Engineer: The target is a bacterial acyl carrier protein: MKETKQLLKDLKNLISKETGVSREEIALNSHFEEDLNIDTFEFANLMISVEEVFNVEINPEDIEKIKTVQNLLHFLEDNL

The starting binder is a nanobody: QVQLQESGGGLVQAGGSLRLSCAASRSIKVILQTNWYRQPPGMQRELVATINFFGTTNYADSVKGRFTISRDRARNTVYLQMNSLKPEDTGVYYCNAFFFNRPQRTIQEYWGQGTQVTVSS

Modelled complex:
């Protein structure tokens, strides 16, 4: 869908900006730690940025489910 | 304010086992990483084991294969299972944790008070 495609584009841009990972390396099935080499502290800062940019609240239950880019996209789709 | 409390230390014979616990005194919403350190008598504190948010663990070479760090999210507690204990494992064991502070959106670090482990020969 067009709205989902734009959301994914915005999310990839944010991930790249916050972590330095190139957009070309970011896929839906990318695991933040295993595939993108984003450590726990970078991940926490990324979640702070996601909350700010998308104006959402990511609760402990939600964070525990967010391991891949697709997980984060799904969270955003459900909470926007 | 979060406080960490270690427990499970004590006196044990070489070859024995102990399980240390690190429990938060208040509800911790997101624990980013928990570490176990130890301070042998007359020596500097050294990192023993880590478990991060993703469940990835790391160990000091001196404890690999003998110690296991694990987490019980429901009890908000991290454990250090110490098997095949040696006299050189003697020391004060500290837990240390980083967590996400939701109201301020900051990362905060806390230390426990320590628990003594003494391994007799």
């Amino acid at each position: 869908m067009k709205e989902t495609k734009q959301l994914l584009k915005d999310l990839k841009n944010l991930i790249s900006k916050e972590t330095g990972v190139s957009r070309e390396e970011i896929a839906l099935n990318s695991h933040f730690e295993e595939d993108l080499n984003i450590d726990t502290f970078e991940f926490a800062n990324l979640m702070i940025s996601v909350e700010e940019v998308f104006n959402v609240e990511i609760n402990p239950e939600d964070i525990e489910k967010i391991k891949t880019v697709q997980n984060l996209l799904h969270f955003l789709e459900d909470n926007l | 304010q979060v406080q960490l409390q270690e427990s499970g230390g004590g006196l044990v014979q070489a070859g024995g086992s102990l399980r240390l616990s690190c429990a938060a005194s208040r509800s911790i919403k997101v624990i980013l990483q928990t570490n176990w350190y130890r301070q042998p008598p007359g020596m500097q504190r050294e990192l023993v084991a880590t478990i991060n948010f993703f469940g990835t663990t790391n160990y000091a070479d001196s404890v690999k294969g003998r110690f296991t760090i694990s987490r019980d999210r429901a009890r908000n507690t991290v454990y250090l299972q110490m098997n095949s204990l040696k006299p050189e494992d003697t020391g004060v064991y500290y837990c240390n944790a980083f967590f996400f502070n939701r109201p301020q959106r900051t990362i905060q670090e806390y230390w426990g008070q320590g628990t003594q482990v003494t391994v007799s020969s």

Where do they meet?

Analyst: On a mostly helical patch, where the target's F41, F43, A44, I48, P60 and I63 form a hydrophobic surface flanked by its acidic E33, E51 and E64. All three binder CDR loops contribute. Numbering runs sequentially along each chain, without an antibody scheme. Every structure and outcome here is computed, with nothing measured in the lab.

Engineer: Is the L32G, T56I variant predicted to bind better or worse than the starting design?

Analyst: Far worse, with no reliable pose. Binder L32 in CDR1 rests against target T40 and A44, while T56 in CDR2 hydrogen-bonds to target E33. Glycine removes the first side chain and isoleucine lacks the hydroxyl, so either mutation could be responsible.

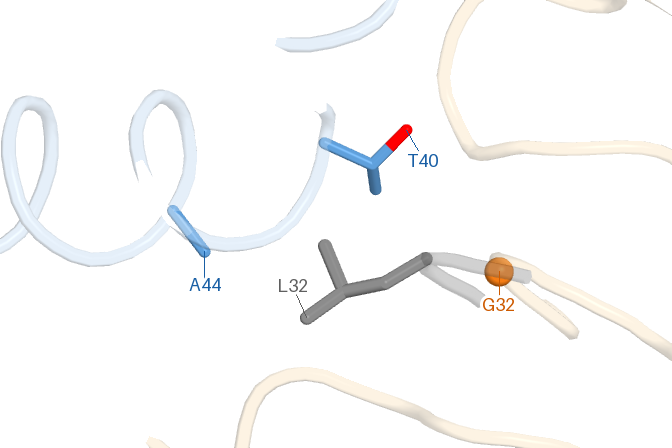
L32G overlaid on the earlier pose near target T40 and A44, with the old side chain gray, the new residue orange and the target blue. Dashes in these pictures mark polar contacts in a single prediction; the description keeps to bonds found in a majority of the models.

Engineer: What do F98Q and R105L do to predicted affinity?

Analyst: They lower it, and the pose becomes uncertain. In CDR3, F98 touches target F41, and R105 lies along target I48 and forms a salt bridge with E51. The pair gives up both an aromatic ring and a charge, so I can't separate their effects.

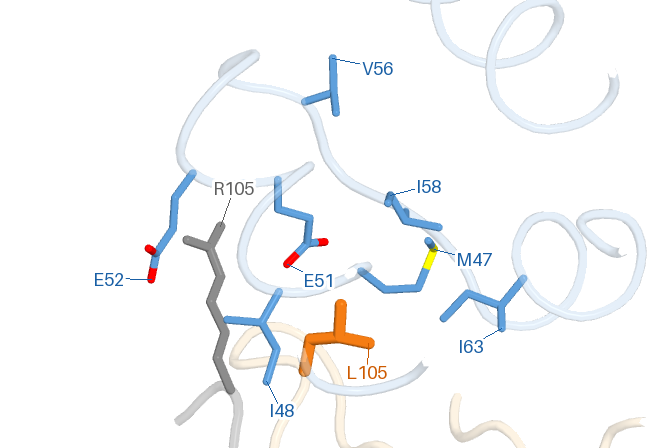
R105L near target I48, E51 and E52.

Engineer: Going by the predictions, would I regret ordering F54P with T56I?

Analyst: Probably; modelled binding is much worse, without a dependable pose. Binder F54 nestles among target F32, E33, F43 and K67. Proline removes that ring and constrains the CDR2 backbone, while T56I again forfeits the hydrogen bond to E33.

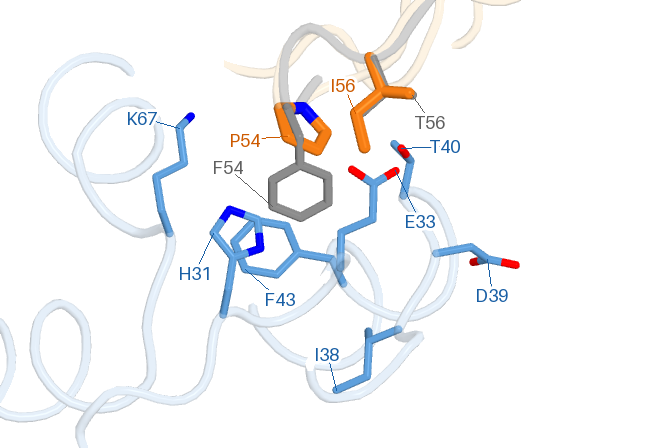
F54P and T56I overlaid on the earlier pose near target E33, F43 and K67.

Engineer: Should I expect better or worse binding from L32K alone?

Analyst: Far worse; the binder can't be placed with confidence. Leucine fits against target T40 and A44, where lysine would probably bury a charge without a partner. The starting design remains the working design.

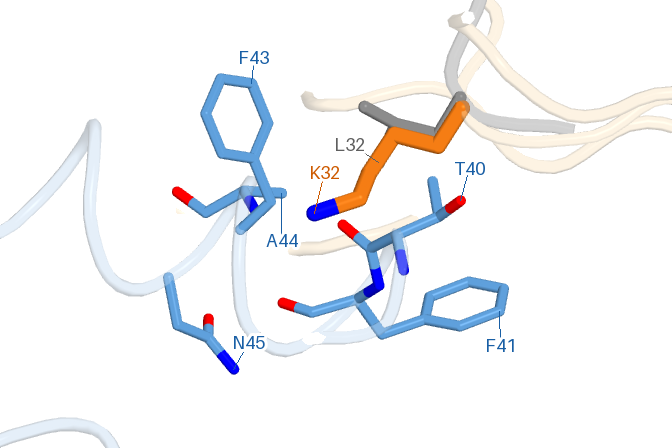
L32K overlaid on the earlier pose near target T40, F41 and A44.

Engineer: How does F53M affect computed affinity?

Analyst: It raises it, so M53 enters the working design. Phenylalanine here contacts target F43, I63 and E64; methionine keeps F43 and I63 and trades E64 for T40. Its binder neighbors N52 and F54 also reach T40, though some contacts elsewhere lapse. A flexible side chain may let CDR2 settle better in this background.

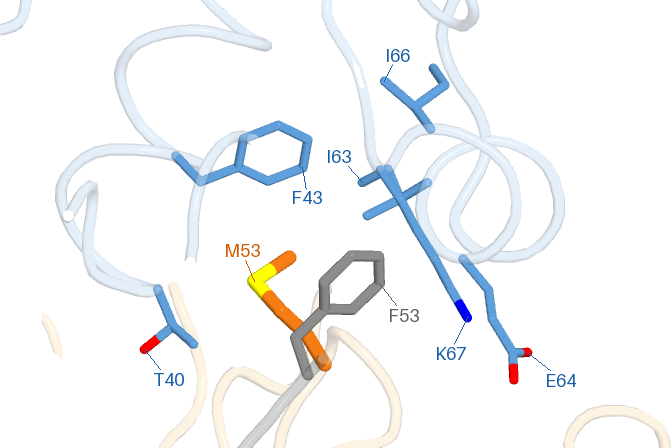
F53M near target T40, F43, I63 and E64.

Engineer: Would I regret R102M with R105K, in terms of predicted binding?

Analyst: No, it improves, and both carry forward. Binder R102 touches target I48 and pairs with E51, whereas methionine spreads across M47, I48, E51, I58 and I63. K105 loses arginine's hydrogen bonds to target N45 and S49, but keeps I48 and the E52 salt bridge and adds one to E51. Broader hydrophobic coverage may help, though this variant isolates neither mutation.

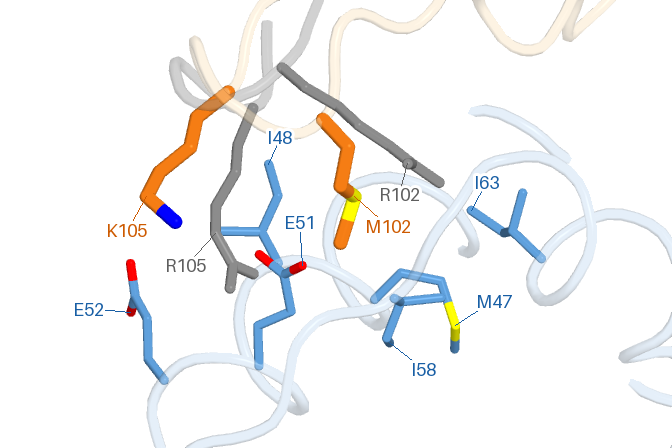
R102M and R105K near target M47, I48, E51 and E52, with the old binder overlaid on the new pose.

Engineer: Does Q33L come out better or worse than the working design?

Analyst: Neither; predicted binding is about the same. Binder Q33 only grazes target T40 and F41. Leucine makes firmer contact with F41 without evident benefit, so Q33 stays.

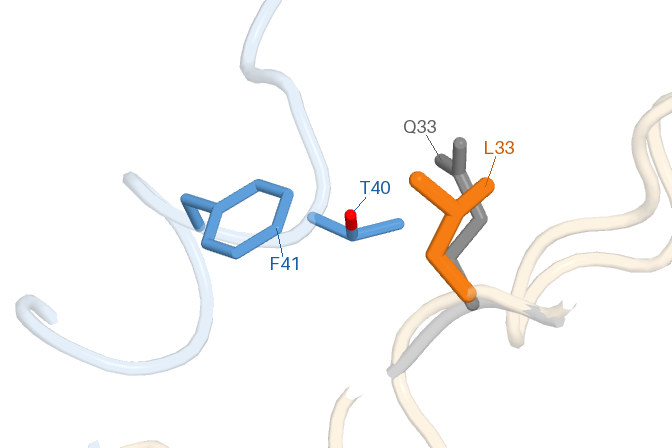
Q33L near target T40 and F41.

Engineer: What does F100L do to modelled affinity?

Analyst: It raises it, and L100 joins the working design. Binder F100 contacts target A44, I48 and I63; leucine keeps A44 and I48, while binder K105 settles against target E52. A smaller hydrophobic side chain may fit this helix face more comfortably, even without I63.

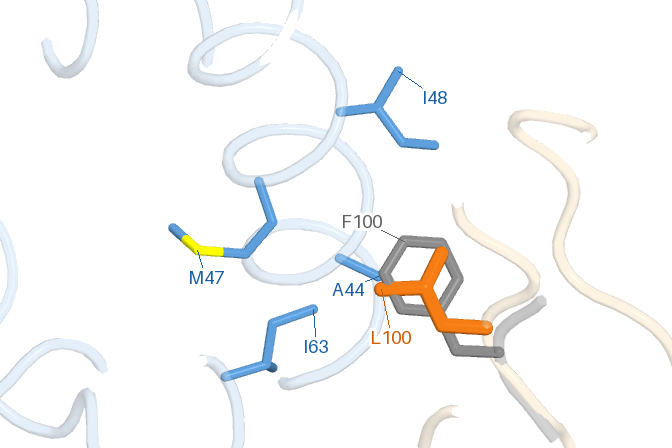
F100L near target A44, I48 and I63.

Engineer: Is I107Q an order I'd be expected to regret?

Analyst: Probably; predicted binding falls sharply. Isoleucine in CDR3 covers target F41 and A44, but glutamine holds only F41, and binder M102 loses target M47. A polar amide seems poorly suited to this nonpolar patch.

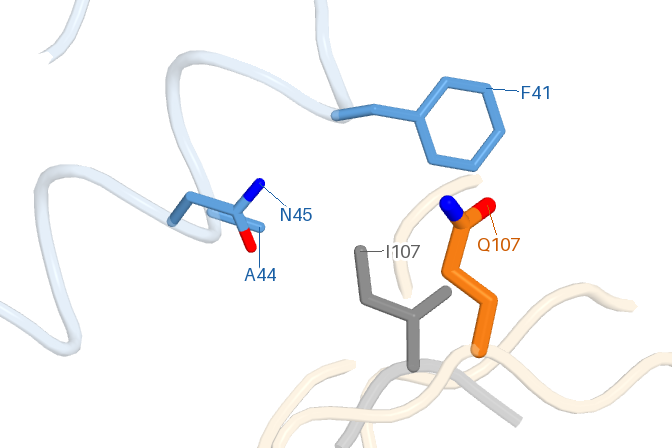
I107Q near target F41, A44 and N45.

Engineer: I'm weighing L100R. Is it predicted to bind better or worse?

Analyst: Much worse. Arginine keeps target I48 and gains a salt bridge with E51, but loses A44. The charge pair apparently can't replace leucine's compact hydrophobic fit.

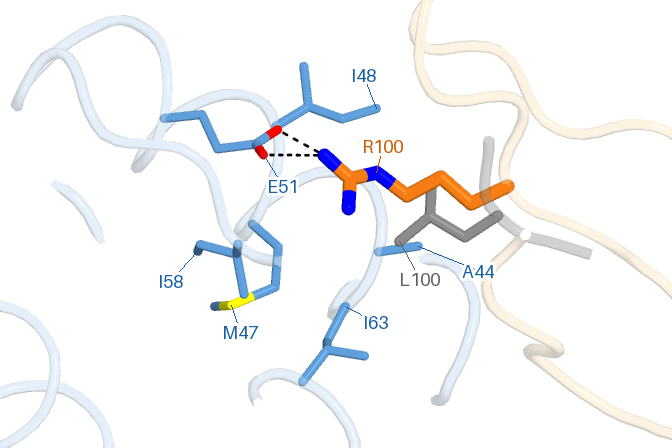
L100R near target A44, I48 and E51.

Engineer: What happens to predicted affinity with Q33E and I107L?

Analyst: It drops steeply. Binder Q33 touches target F41 in the working design, but glutamate finds no lasting contact. L107 merely brushes F41 and loses A44. The pose shifts, pulling binder V30 off target P60 and I63. Added negative charge near an acidic target, or the altered branching at 107, could explain it.

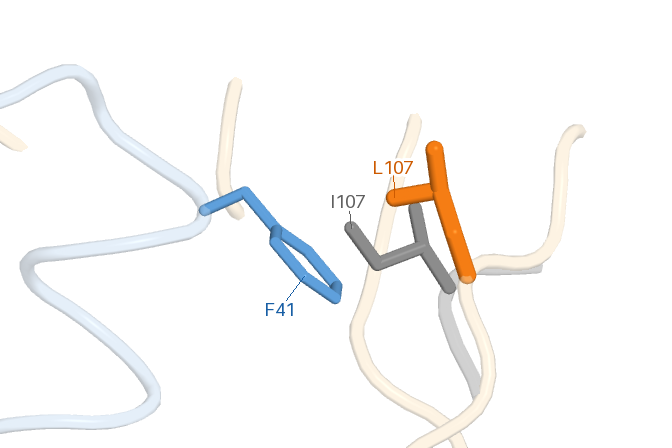
I107L near target F41, with the old binder overlaid on the new pose.

Engineer: Would the predictions make me regret K105R?

Analyst: Not really; computed binding is essentially unchanged, and K105 stays. Both side chains lie along target I48 and E52, and arginine's salt bridges with E51 and E52 bring no clear gain. That suggests R102M drove the earlier paired improvement.

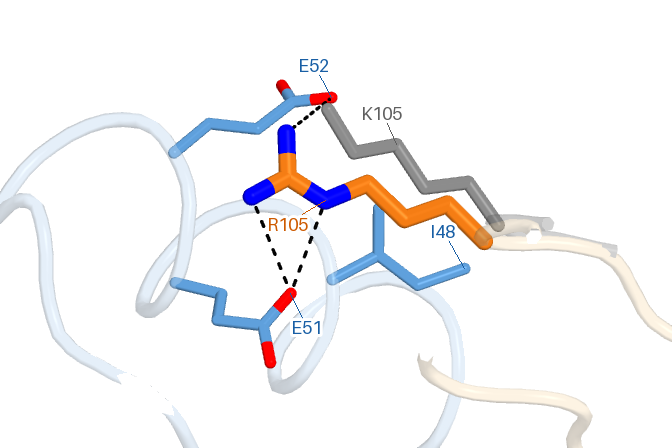
K105R near target I48, E51 and E52.

Engineer: Is L32G with K105N modelled as better or worse?

Analyst: Far worse, with no trustworthy pose. Glycine removes the side chain that now meets target F41 and A44. Asparagine is neutral and probably too short to span target I48 and E52 as lysine does. Either loss could matter.

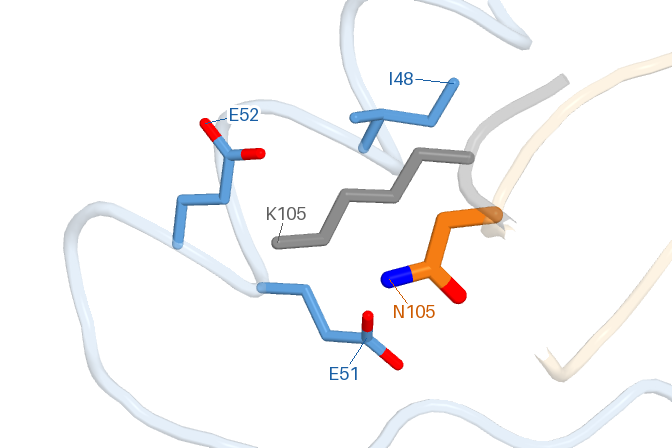
K105N overlaid on the earlier pose near target I48, E51 and E52.

Engineer: What do F98L and L100T do to expected affinity?

Analyst: They lower it greatly. L98 loses phenylalanine's hold on target F41. T100 gives up I48 and only skims target F41, A44 and N45. The binder shifts, and its L32 leaves A44. Shrinking both side chains probably leaves this surface poorly covered.

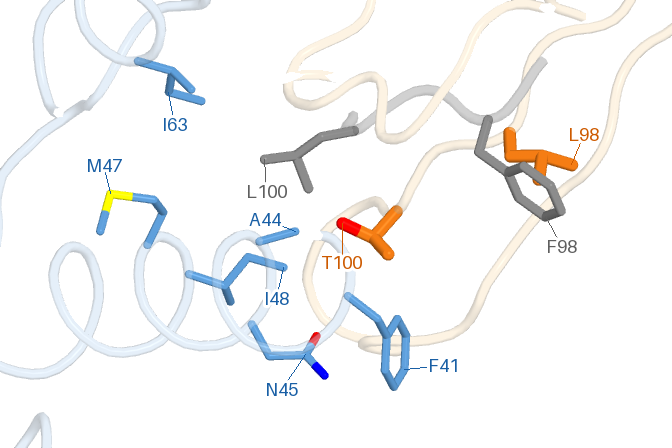
F98L and L100T near target F41, A44 and I48.

Engineer: Would I regret L32S with M102K, on predicted binding?

Analyst: Probably; it is far worse, and no convincing pose emerges. Binder L32 covers target F41 and A44, and M102 covers target M47, I48, E51 and I63. Both replacements bring polar groups to largely hydrophobic sites, and their effects can't be separated.

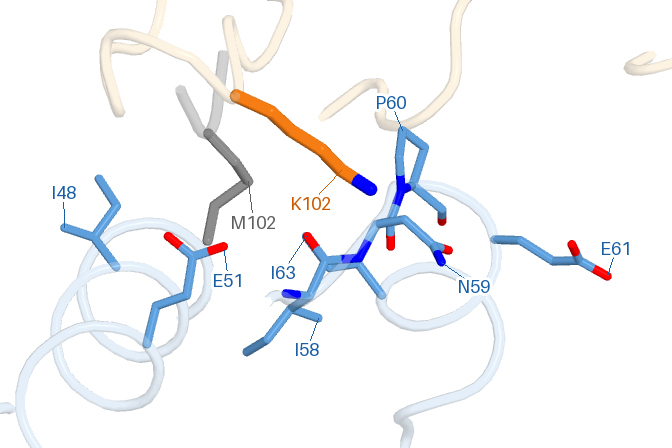
M102K overlaid on the earlier pose near target I48, E51 and I63.

Engineer: Should I expect I28R with M102R to bind better or worse?

Analyst: Much worse. Binder residue 28 hardly reaches target P60 either way. R102 forms a salt bridge with target E51 and hydrogen-bonds to the I58 backbone, but abandons methionine's contacts with M47, I48 and I63. That loss fits the earlier evidence for methionine, though I28R may contribute.

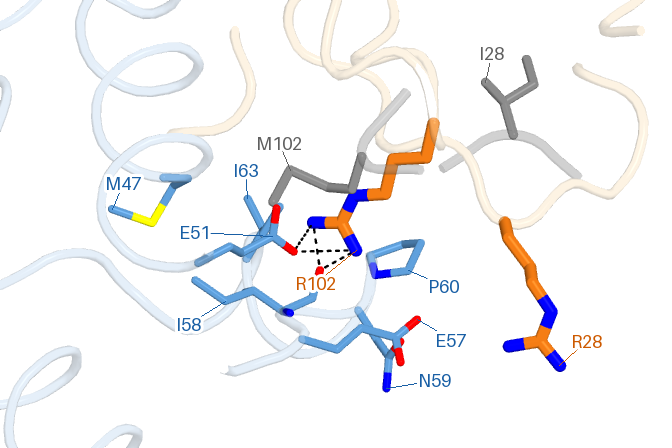
I28R and M102R near target M47, E51, I58 and P60.

Engineer: How do I28S and M53F change predicted affinity?

Analyst: They raise it, and both enter the working design. S28, like isoleucine, only grazes target P60. F53 keeps target F43 and exchanges T40 for I63, E64 and K67, while binder N52 gains a hydrogen bond to T40. Methionine was favored earlier, so the preference may depend on the altered CDR3, or S28 may help in a way the contacts don't show.

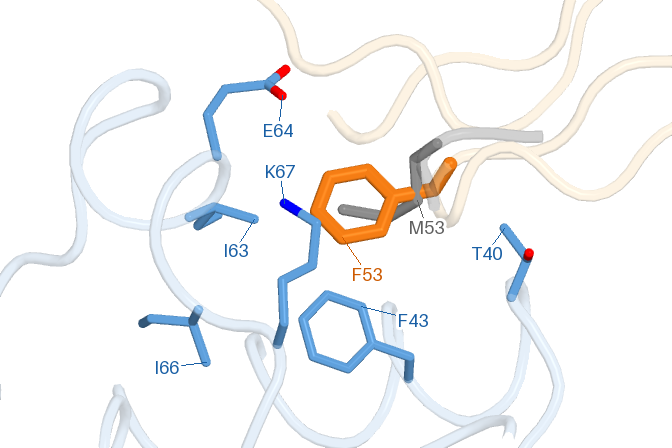
M53F near target F43, I63, E64 and K67.

Engineer: Is V30Y with F53Y one I'd regret, as predicted?

Analyst: Probably; modelled binding is far worse. Y30 leaves valine's place on target P60 and I63 for I48. Y53 keeps target F43 and I63 but swaps E64 and K67 for T40 and A44. The pose shifts, and binder N52 loses its hydrogen bond to target E33. Added bulk may be displacing the loops.

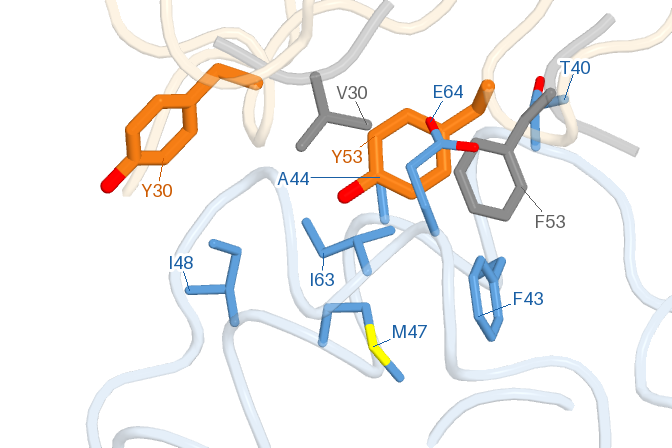
V30Y and F53Y near target F43, A44, I48 and I63.

Engineer: Which design comes out best overall?

Analyst: The one carrying I28S, F100L, R102M and R105K, with F53 restored. It has a confidently modelled interface and far better predicted binding than the start. Its sequence is: QVQLQESGGGLVQAGGSLRLSCAASRSSKVILQTNWYRQPPGMQRELVATINFFGTTNYADSVKGRFTISRDRARNTVYLQMNSLKPEDTGVYYCNAFFLNMPQKTIQEYWGQGTQVTVSS

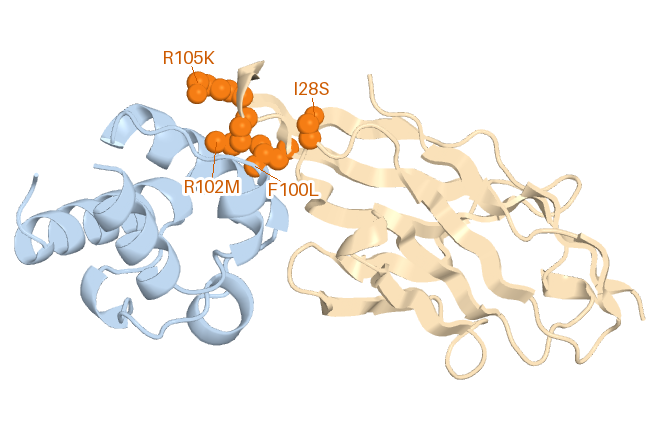
The final complex, with the target pale blue, the binder pale orange and side chains that differ from the start as orange spheres.

Engineer: So what does this target want from a binder?

Analyst: The predictions favor well-fitted hydrophobic side chains across its helices. Binder L32, L100 and I107 gather around target A44, with F98 on F41, M102 across M47, I48 and I63, and V30 on P60 and I63. Position 53 takes phenylalanine or methionine against target F43, depending on context, with binder F54 alongside.

At the rim, the favored design has binder N52 and T56 hydrogen-bonding to target E33, and framework R73 pairing with target E64, though none of these was changed alone. Lysine or arginine at 105 suits target E51 and E52.

The predictions most clearly disfavor lysine at binder position 32, arginine at 100 and glutamine at 107. Paired mutations also caution against shrinking 32 or 98, enlarging 30, or putting charge at 102. Even on this acidic target, a new salt bridge appears to be a poor trade for a good hydrophobic fit.